Mutating a nanobody against ribosomal protein bS20

The target, small ribosomal subunit protein bS20 from Enterobacterales: MKSSKKRIKQSEKLRRNNMRRKSMIKTFTKRVLSFLSNKDIEQAKYYFNRVQSILDRFSQKNVIHRNKASRKKSRLSKKINQISKLL

The starting nanobody: QVQLVESGGGLVQAGDSLRLSCAASGRTNDFNIMGWFRQAPGKERERVASIDQSGSRTDYADSVKGRFTISRDNAKRTLYLQMNTLKPEDTAVYYCAALDSNYEMYWGQGTQVTVSS

In silico complex, binder last:
């Protein structure tokens, strides 16, 4: 039987990791759009791949619902397409 | 809220010039990249020209390079397209587009340019 202290510590570690990853999604999404707007396509692609990977892992680990992950990816892709056409 | 309104379109003859204007109205004034697009009947919308916030970095479609000049007046919140040496192939509805500082895209409703031979 696990002690209550051990279960609390494991739950807190999980919360911290999920908050860090959600913050990374927000930060990297802003970076994708910023680098794209400045025509730095290589950096924009790098952070786009990072956002996609984090969203896929969140969906696989049930941190966020699969439909939410899919909507975020779709919305980001649409925004990238719009900005790319203007460049 | 935010509205882009094009003007200056019309019917002209090949070789003529036109100047299109696009005025932004509403509450936002923080545009980054702005540009002109056009769509001819039966064709996909294509980018004609774009300009950055400072006005110093421009880009043009190959089909209009040397004939069209994009510019902007940030004080008047207005985008311009000077179209010289117009050809029948330039016939299209011309659209203004702008990207704001929050990366939201805005479009105008378009102005018709018709170039007869």
């Amino acid at each position: 039987m696990k002690s209550s202290k051990k279960r609390i510590k494991q739950s807190e570690k999980l919360r911290r990791n999920n908050m860090r990853r959600k913050s990374m999604i927000k930060t990297f999404t802003k970076r994708v759009l910023s680098f794209l707007s400045n025509k730095d396509i290589e950096q924009a692609k790098y952070y786009f791949n990072r956002v996609q990977s984090i969203l896929d892992r969140f969906s696989q680990k049930n941190v966020i619902h699969r439909n939410k992950a899919s909507r975020k990816k779709s919305r980001l892709s649409k925004k990238i397409n719009q900005i790319s056409k203007l460049l | 809220q935010v509205q882009l309104v094009e003007s200056g379109g019309g019917l002209v003859q090949a070789g003529d010039s036109l100047r299109l204007s696009c005025a932004a109205s509403g509450r936002t004034n923080d545009f980054n990249i702005m540009g002109w697009f056009r769509q001819a009947p039966g064709k996909e919308r294509e980018r004609v020209a774009s300009i950055d916030q400072s006005g110093s970095r421009t880009d043009y479609a190959d089909s209009v390079k040397g004939r069209f000049t994009i510019s902007r007046d940030n004080a008047k919140r207005t985008l311009y397209l000077q179209m010289n040496t117009l050809k029948p192939e330039d016939t299209a509805v011309y659209y203004c587009a702008a990207l704001d500082s929050n990366y939201e895209m805005y479009w105008g409703q378009g102005t018709q340019v018709t170039v007869s031979s």

The site spans two target helices and their ends, around L33 to D40 and K79 to L87. Nanobody I33 (CDR1), framework F37 and R47, and S50 (CDR2) gather around target L86, while CDR3 reaches both helices. Numbering is sequential along each chain, and mutations always refer to the nanobody. Nothing here was made or tested, so all structures and outcomes are computed.

The first variant is I33F+G35S+L99M. I33 rests on target S37, L86 and L87, G35 grazes L86, and L99 meets I83. Under these mutations, predicted binding is far worse. No reliable pose emerges, possibly because three larger side chains crowd the site.

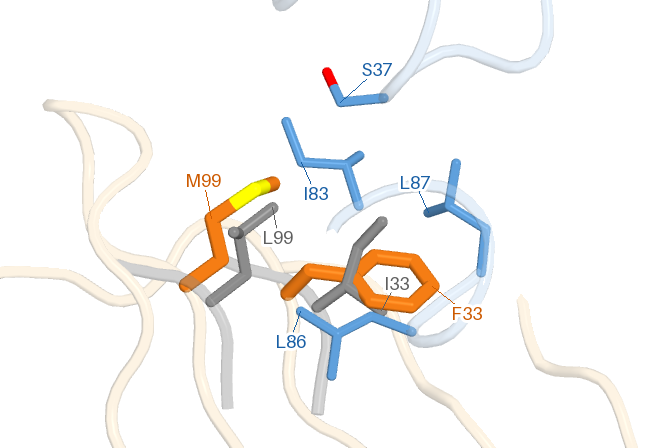
I33F and L99M near target S37, I83, L86 and L87, with old side chains gray, new ones orange and target residues blue. Here and below, any dashes link polar atoms that lie close in one sampled model; the text counts only contacts that most of the models share.

I33L+D52N+R57K changes I33 again, plus two CDR2 residues: D52 has no steady contact and R57 brushes target K39. The model finds that this helps binding. L33 lies against target S37, K39 and L86, N52 hydrogen-bonds to N38 and its backbone, and K57 bonds to the K39 backbone. Nanobody S50 also gains a bond to K39. Engaging this loop probably helps, though no mutation is isolated. All three carry forward.

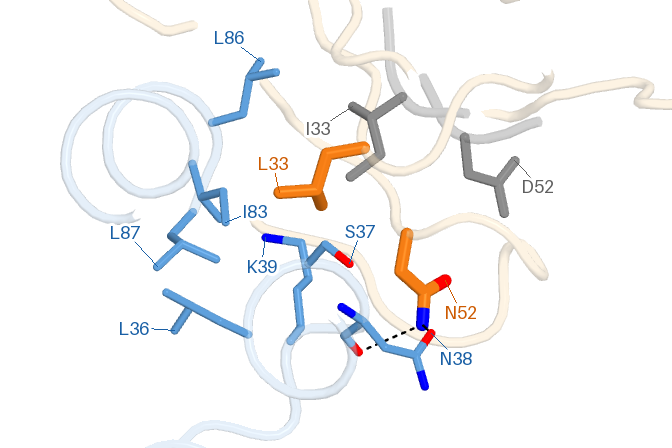
I33L and D52N near target S37, N38, K39 and L86.

L33Y+N52V+L99M alters those new contacts at 33 and 52, plus L99, now touching target I83 and L86. Its predicted effect is to weaken binding greatly. The pose is uncertain, but valine cannot make asparagine's side-chain hydrogen bonds.

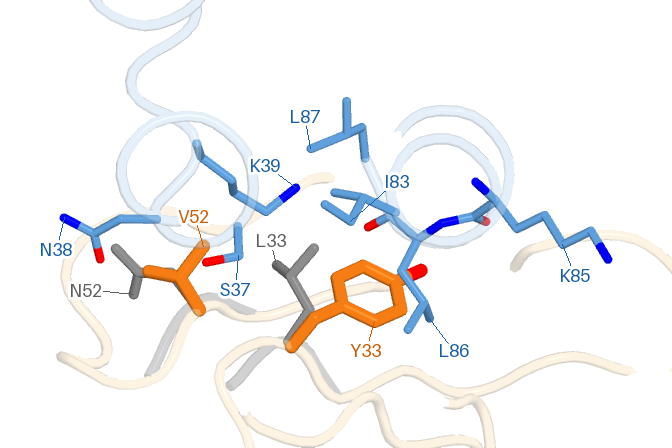
L33Y and N52V on the earlier pose, near target S37, N38, K39 and L86.

In I51T+L99E+Y103L, I51 skims target K39, L99 covers I83 and L86, and Y103 lies along target L33, S37 and I83. The modelled outcome is a loss. E99 forms a salt bridge with K39 and L103 still packs against the target, but nanobody S50 loses its K39 bond. The new charge pair may displace a useful interaction.

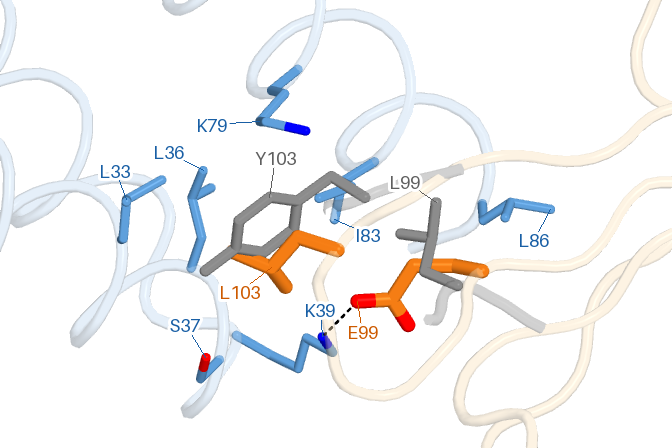
Y103L and L99E near target L33, K39, I83 and L86.

S50K+N52T+N102L replaces S50, which bonds to target K39 and the L86 backbone, N52, which holds N38, and N102, which grazes K79. Modelling suggests much lower affinity, with no dependable pose. Lysine at 50 would plausibly repel target K39.

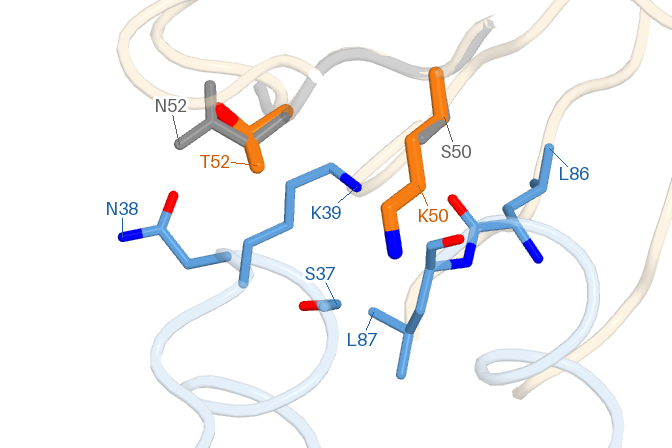
S50K and N52T on the earlier pose, near target N38, K39 and L86.

G35P+T58S+L99K changes light contacts with target L86 and K39, plus L99 on I83 and L86. This mutant should bind far less tightly than the best design so far. Its placement is unresolved, but proline could distort the strand, and lysine suits a greasy patch poorly.

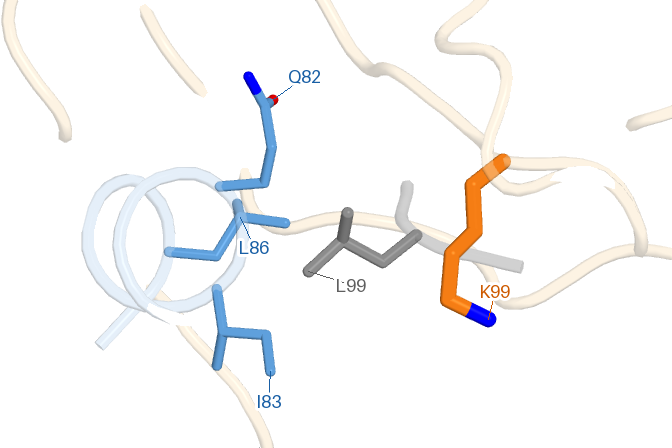
L99K on the earlier pose, near target Q82, I83 and L86.

L33W+A98E+Y103F takes L33 from target S37, K39 and L86, A98 from the edge of L86, and Y103 from target L33, S37 and I83. Predicted binding is much worse, without a credible pose. Tryptophan's bulk or glutamate's charge could be responsible.

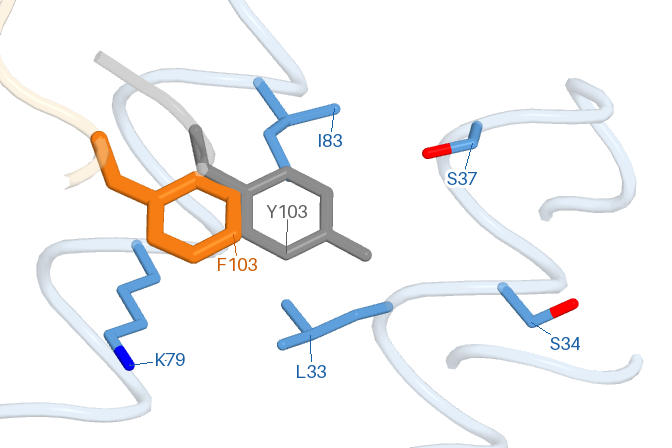
Y103F near target L33, S34, S37, K79 and I83.

L33K+T58S+D59F pairs that same leucine with T58 and D59, both fringing target K39. The calculation says it badly hurts binding, and no pose is convincing. Adding a positive charge and removing a negative one near K39 may be unfavorable.

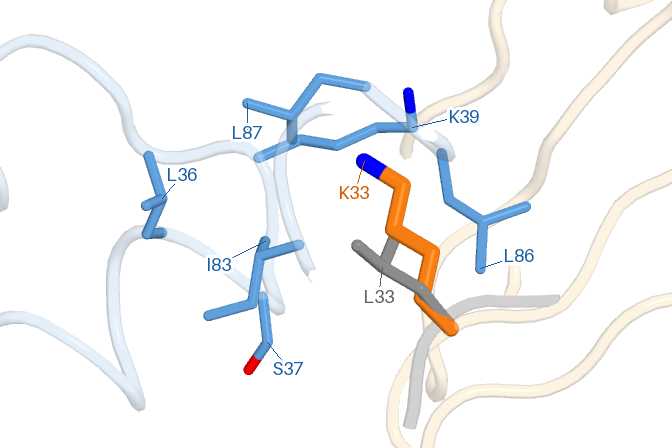
L33K on the earlier pose, near target S37, K39 and L86.

L33N+A97Y+N102I changes L33 along with A97 and N102, which only graze target L86 and K79. The expected effect is much weaker binding. No pose is trustworthy, though asparagine would offer L86 little hydrophobic surface.

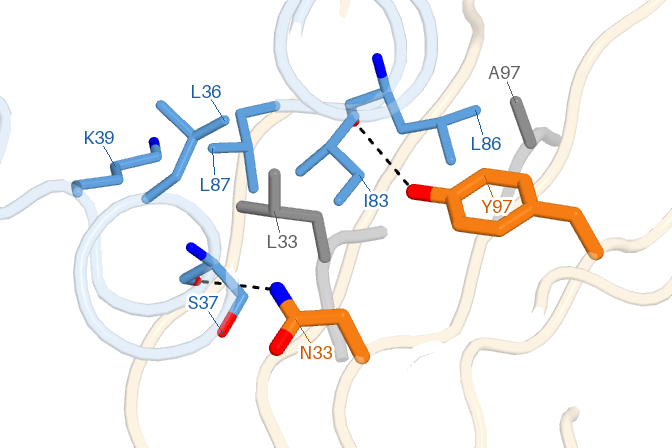
L33N and A97Y near target S37, K39, I83 and L86.

I51Y+A98L+Y103W enlarges two residues at the margins of target K39 and L86, plus the tyrosine on target L33, S37 and I83. The computed result is a large loss. Crowding is possible, but there is no settled pose to check.

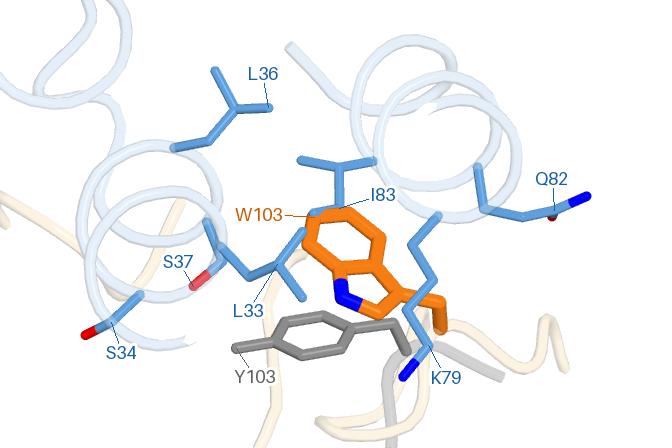
Y103W on the earlier pose, near target L33, S37, K79 and I83.

T58V+D59S+Y103L alters that tyrosine and the two residues fringing target K39. The model suggests a steep fall in affinity and cannot place the nanobody. L103 kept a pose earlier, so the accompanying mutations probably matter.

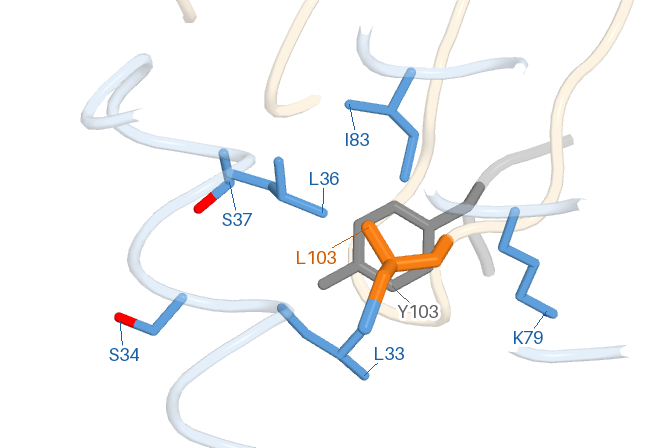
Y103L near target L33, S34, S37 and I83.

N52H+T58N+Y103Q changes the asparagine holding target N38, the threonine near K39, and the same tyrosine. It should bind far more weakly than the best design so far. H52 keeps one bond to N38 but loses the backbone bond and packing, while Q103 touches target L33, K79 and I83 but leaves S37. A looser hold on S37 to K39 may be the cost.

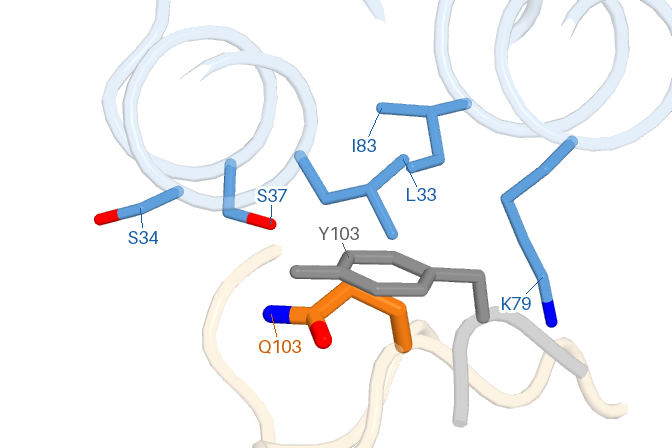
Y103Q near target L33, S37, K79 and I83.

In D30G+G35A+M105L, D30 has no steady contact, G35 grazes target L86, and M105 rests on K85 and L86. Predicted binding is better. G30 stays out of contact, A35 now packs against L86, and L105 covers Q82 and L86. Nanobody R47 also meets L86, although L99 leaves it, and S50 gains a bond to the L87 backbone. A snugger socket for L86 is the likely explanation. All three mutations are kept.

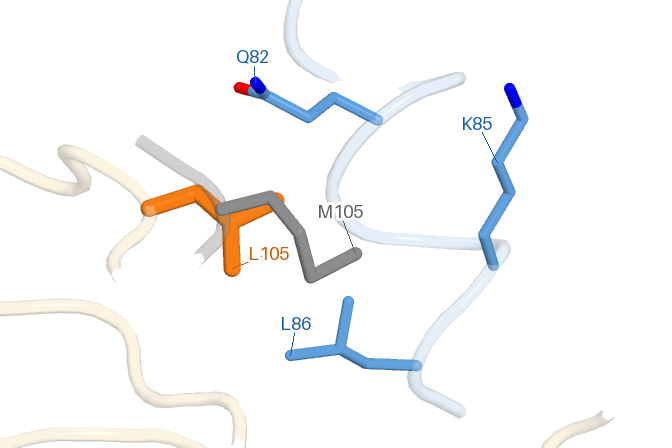
M105L near target Q82, K85 and L86.

Q53L+K57V+Y103G changes Q53, which brushes target N38, K57, now salt-bridged to D40, and Y103, now lying on target L33, S34 and S37 and bonding to the S34 backbone. The model finds that it hurts binding. V57 still touches K39 but loses the bridge, and G103 makes only glancing contact. New interactions from nanobody D59 and N102 apparently cannot compensate.

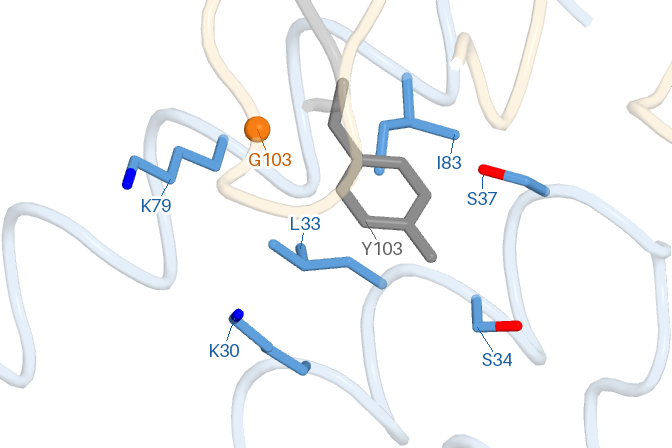
Y103G near target K30, L33, S34 and S37.

S50R+Y103M+L105I replaces that tyrosine, the serine bonding to target K39, L86 and L87, and the leucine on Q82 and L86. It is predicted to weaken binding sharply, leaving no clear pose. Like lysine, arginine at 50 may be too long and too positive.

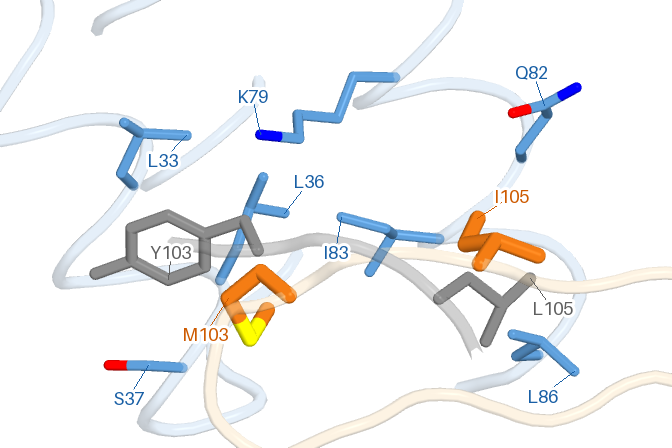
Y103M and L105I near target L33, S37, Q82 and L86.

A35V+S50D+K57T changes A35 on target L86, the same serine, and K57 on K39 and D40. The modelled outcome is a loss. D50 forms a salt bridge with K39 but gives up both backbone bonds, T57 loses steady contact, and V35 only skims L86. Again, a bridge to K39 seems insufficient to repay lost contacts.

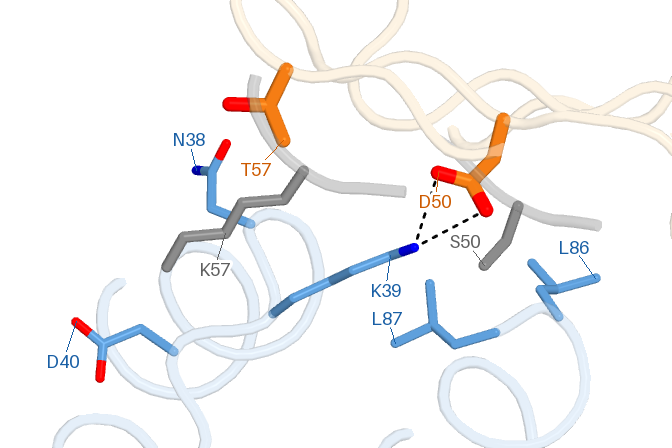
S50D and K57T near target K39, D40, L86 and L87.

L33D+N52G+D59E alters L33 on target S37, K39, L86 and L87, N52 on N38 and K39, and the peripheral D59. Modelling suggests a large drop in affinity, with no firm pose. Aspartate fits poorly against leucines, and glycine has no side chain to offer N38.

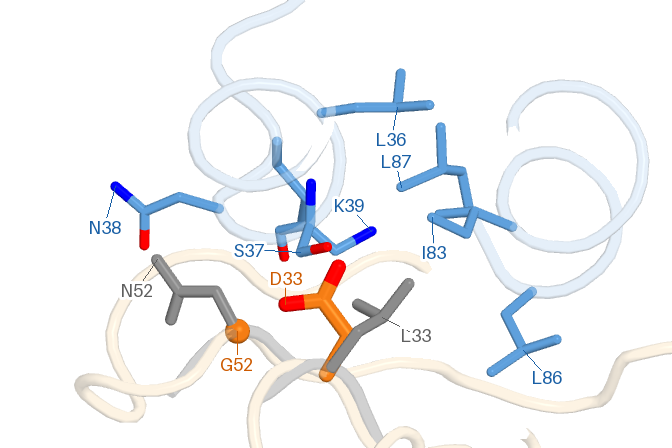
L33D and N52G on the earlier pose, near target N38, K39 and L86.

L33F+T58K+L105M changes the two leucines flanking target L86, plus T58 near K39. It should bind much less tightly than the best design so far. The pose is undetermined, but the result fits the other aromatics tried at 33.

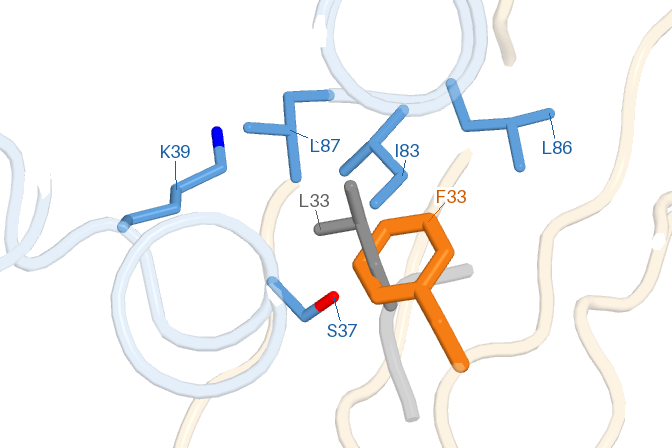
L33F near target S37, K39, L86 and L87.

The best design overall is the start plus D30G+I33L+G35A+D52N+R57K+M105L. Its predicted binding is far better than the start's, with moderate confidence in the interface.

Its sequence: QVQLVESGGGLVQAGDSLRLSCAASGRTNGFNLMAWFRQAPGKERERVASINQSGSKTDYADSVKGRFTISRDNAKRTLYLQMNTLKPEDTAVYYCAALDSNYELYWGQGTQVTVSS

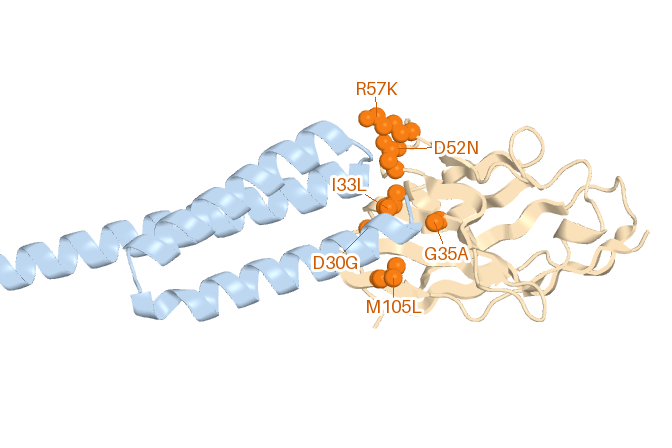
The whole final complex, with the target pale blue, the nanobody pale orange and changed side chains as orange spheres.

The predictions favor a close-fitting hydrophobic socket for target L86: leucine at nanobody 33 and 105, alanine at 35, and the framework F37. R47 and a small serine at 50 hydrogen-bond to the backbone of target L86 and L87. The target's N38 to D40 loop favors polar partners, with N52 on N38, S50 on K39 and K57 on D40. In CDR3, they favor leucine at 99 against target I83 and tyrosine at 103 along target L33, S34 and S37, with E104 paired to K79.

They disfavor aromatic, polar or charged residues at 33, long positive residues at 50, replacing Y103, and trading existing contacts for a salt bridge to target K39. Every variant changes three positions together, so these preferences are inferences from combinations.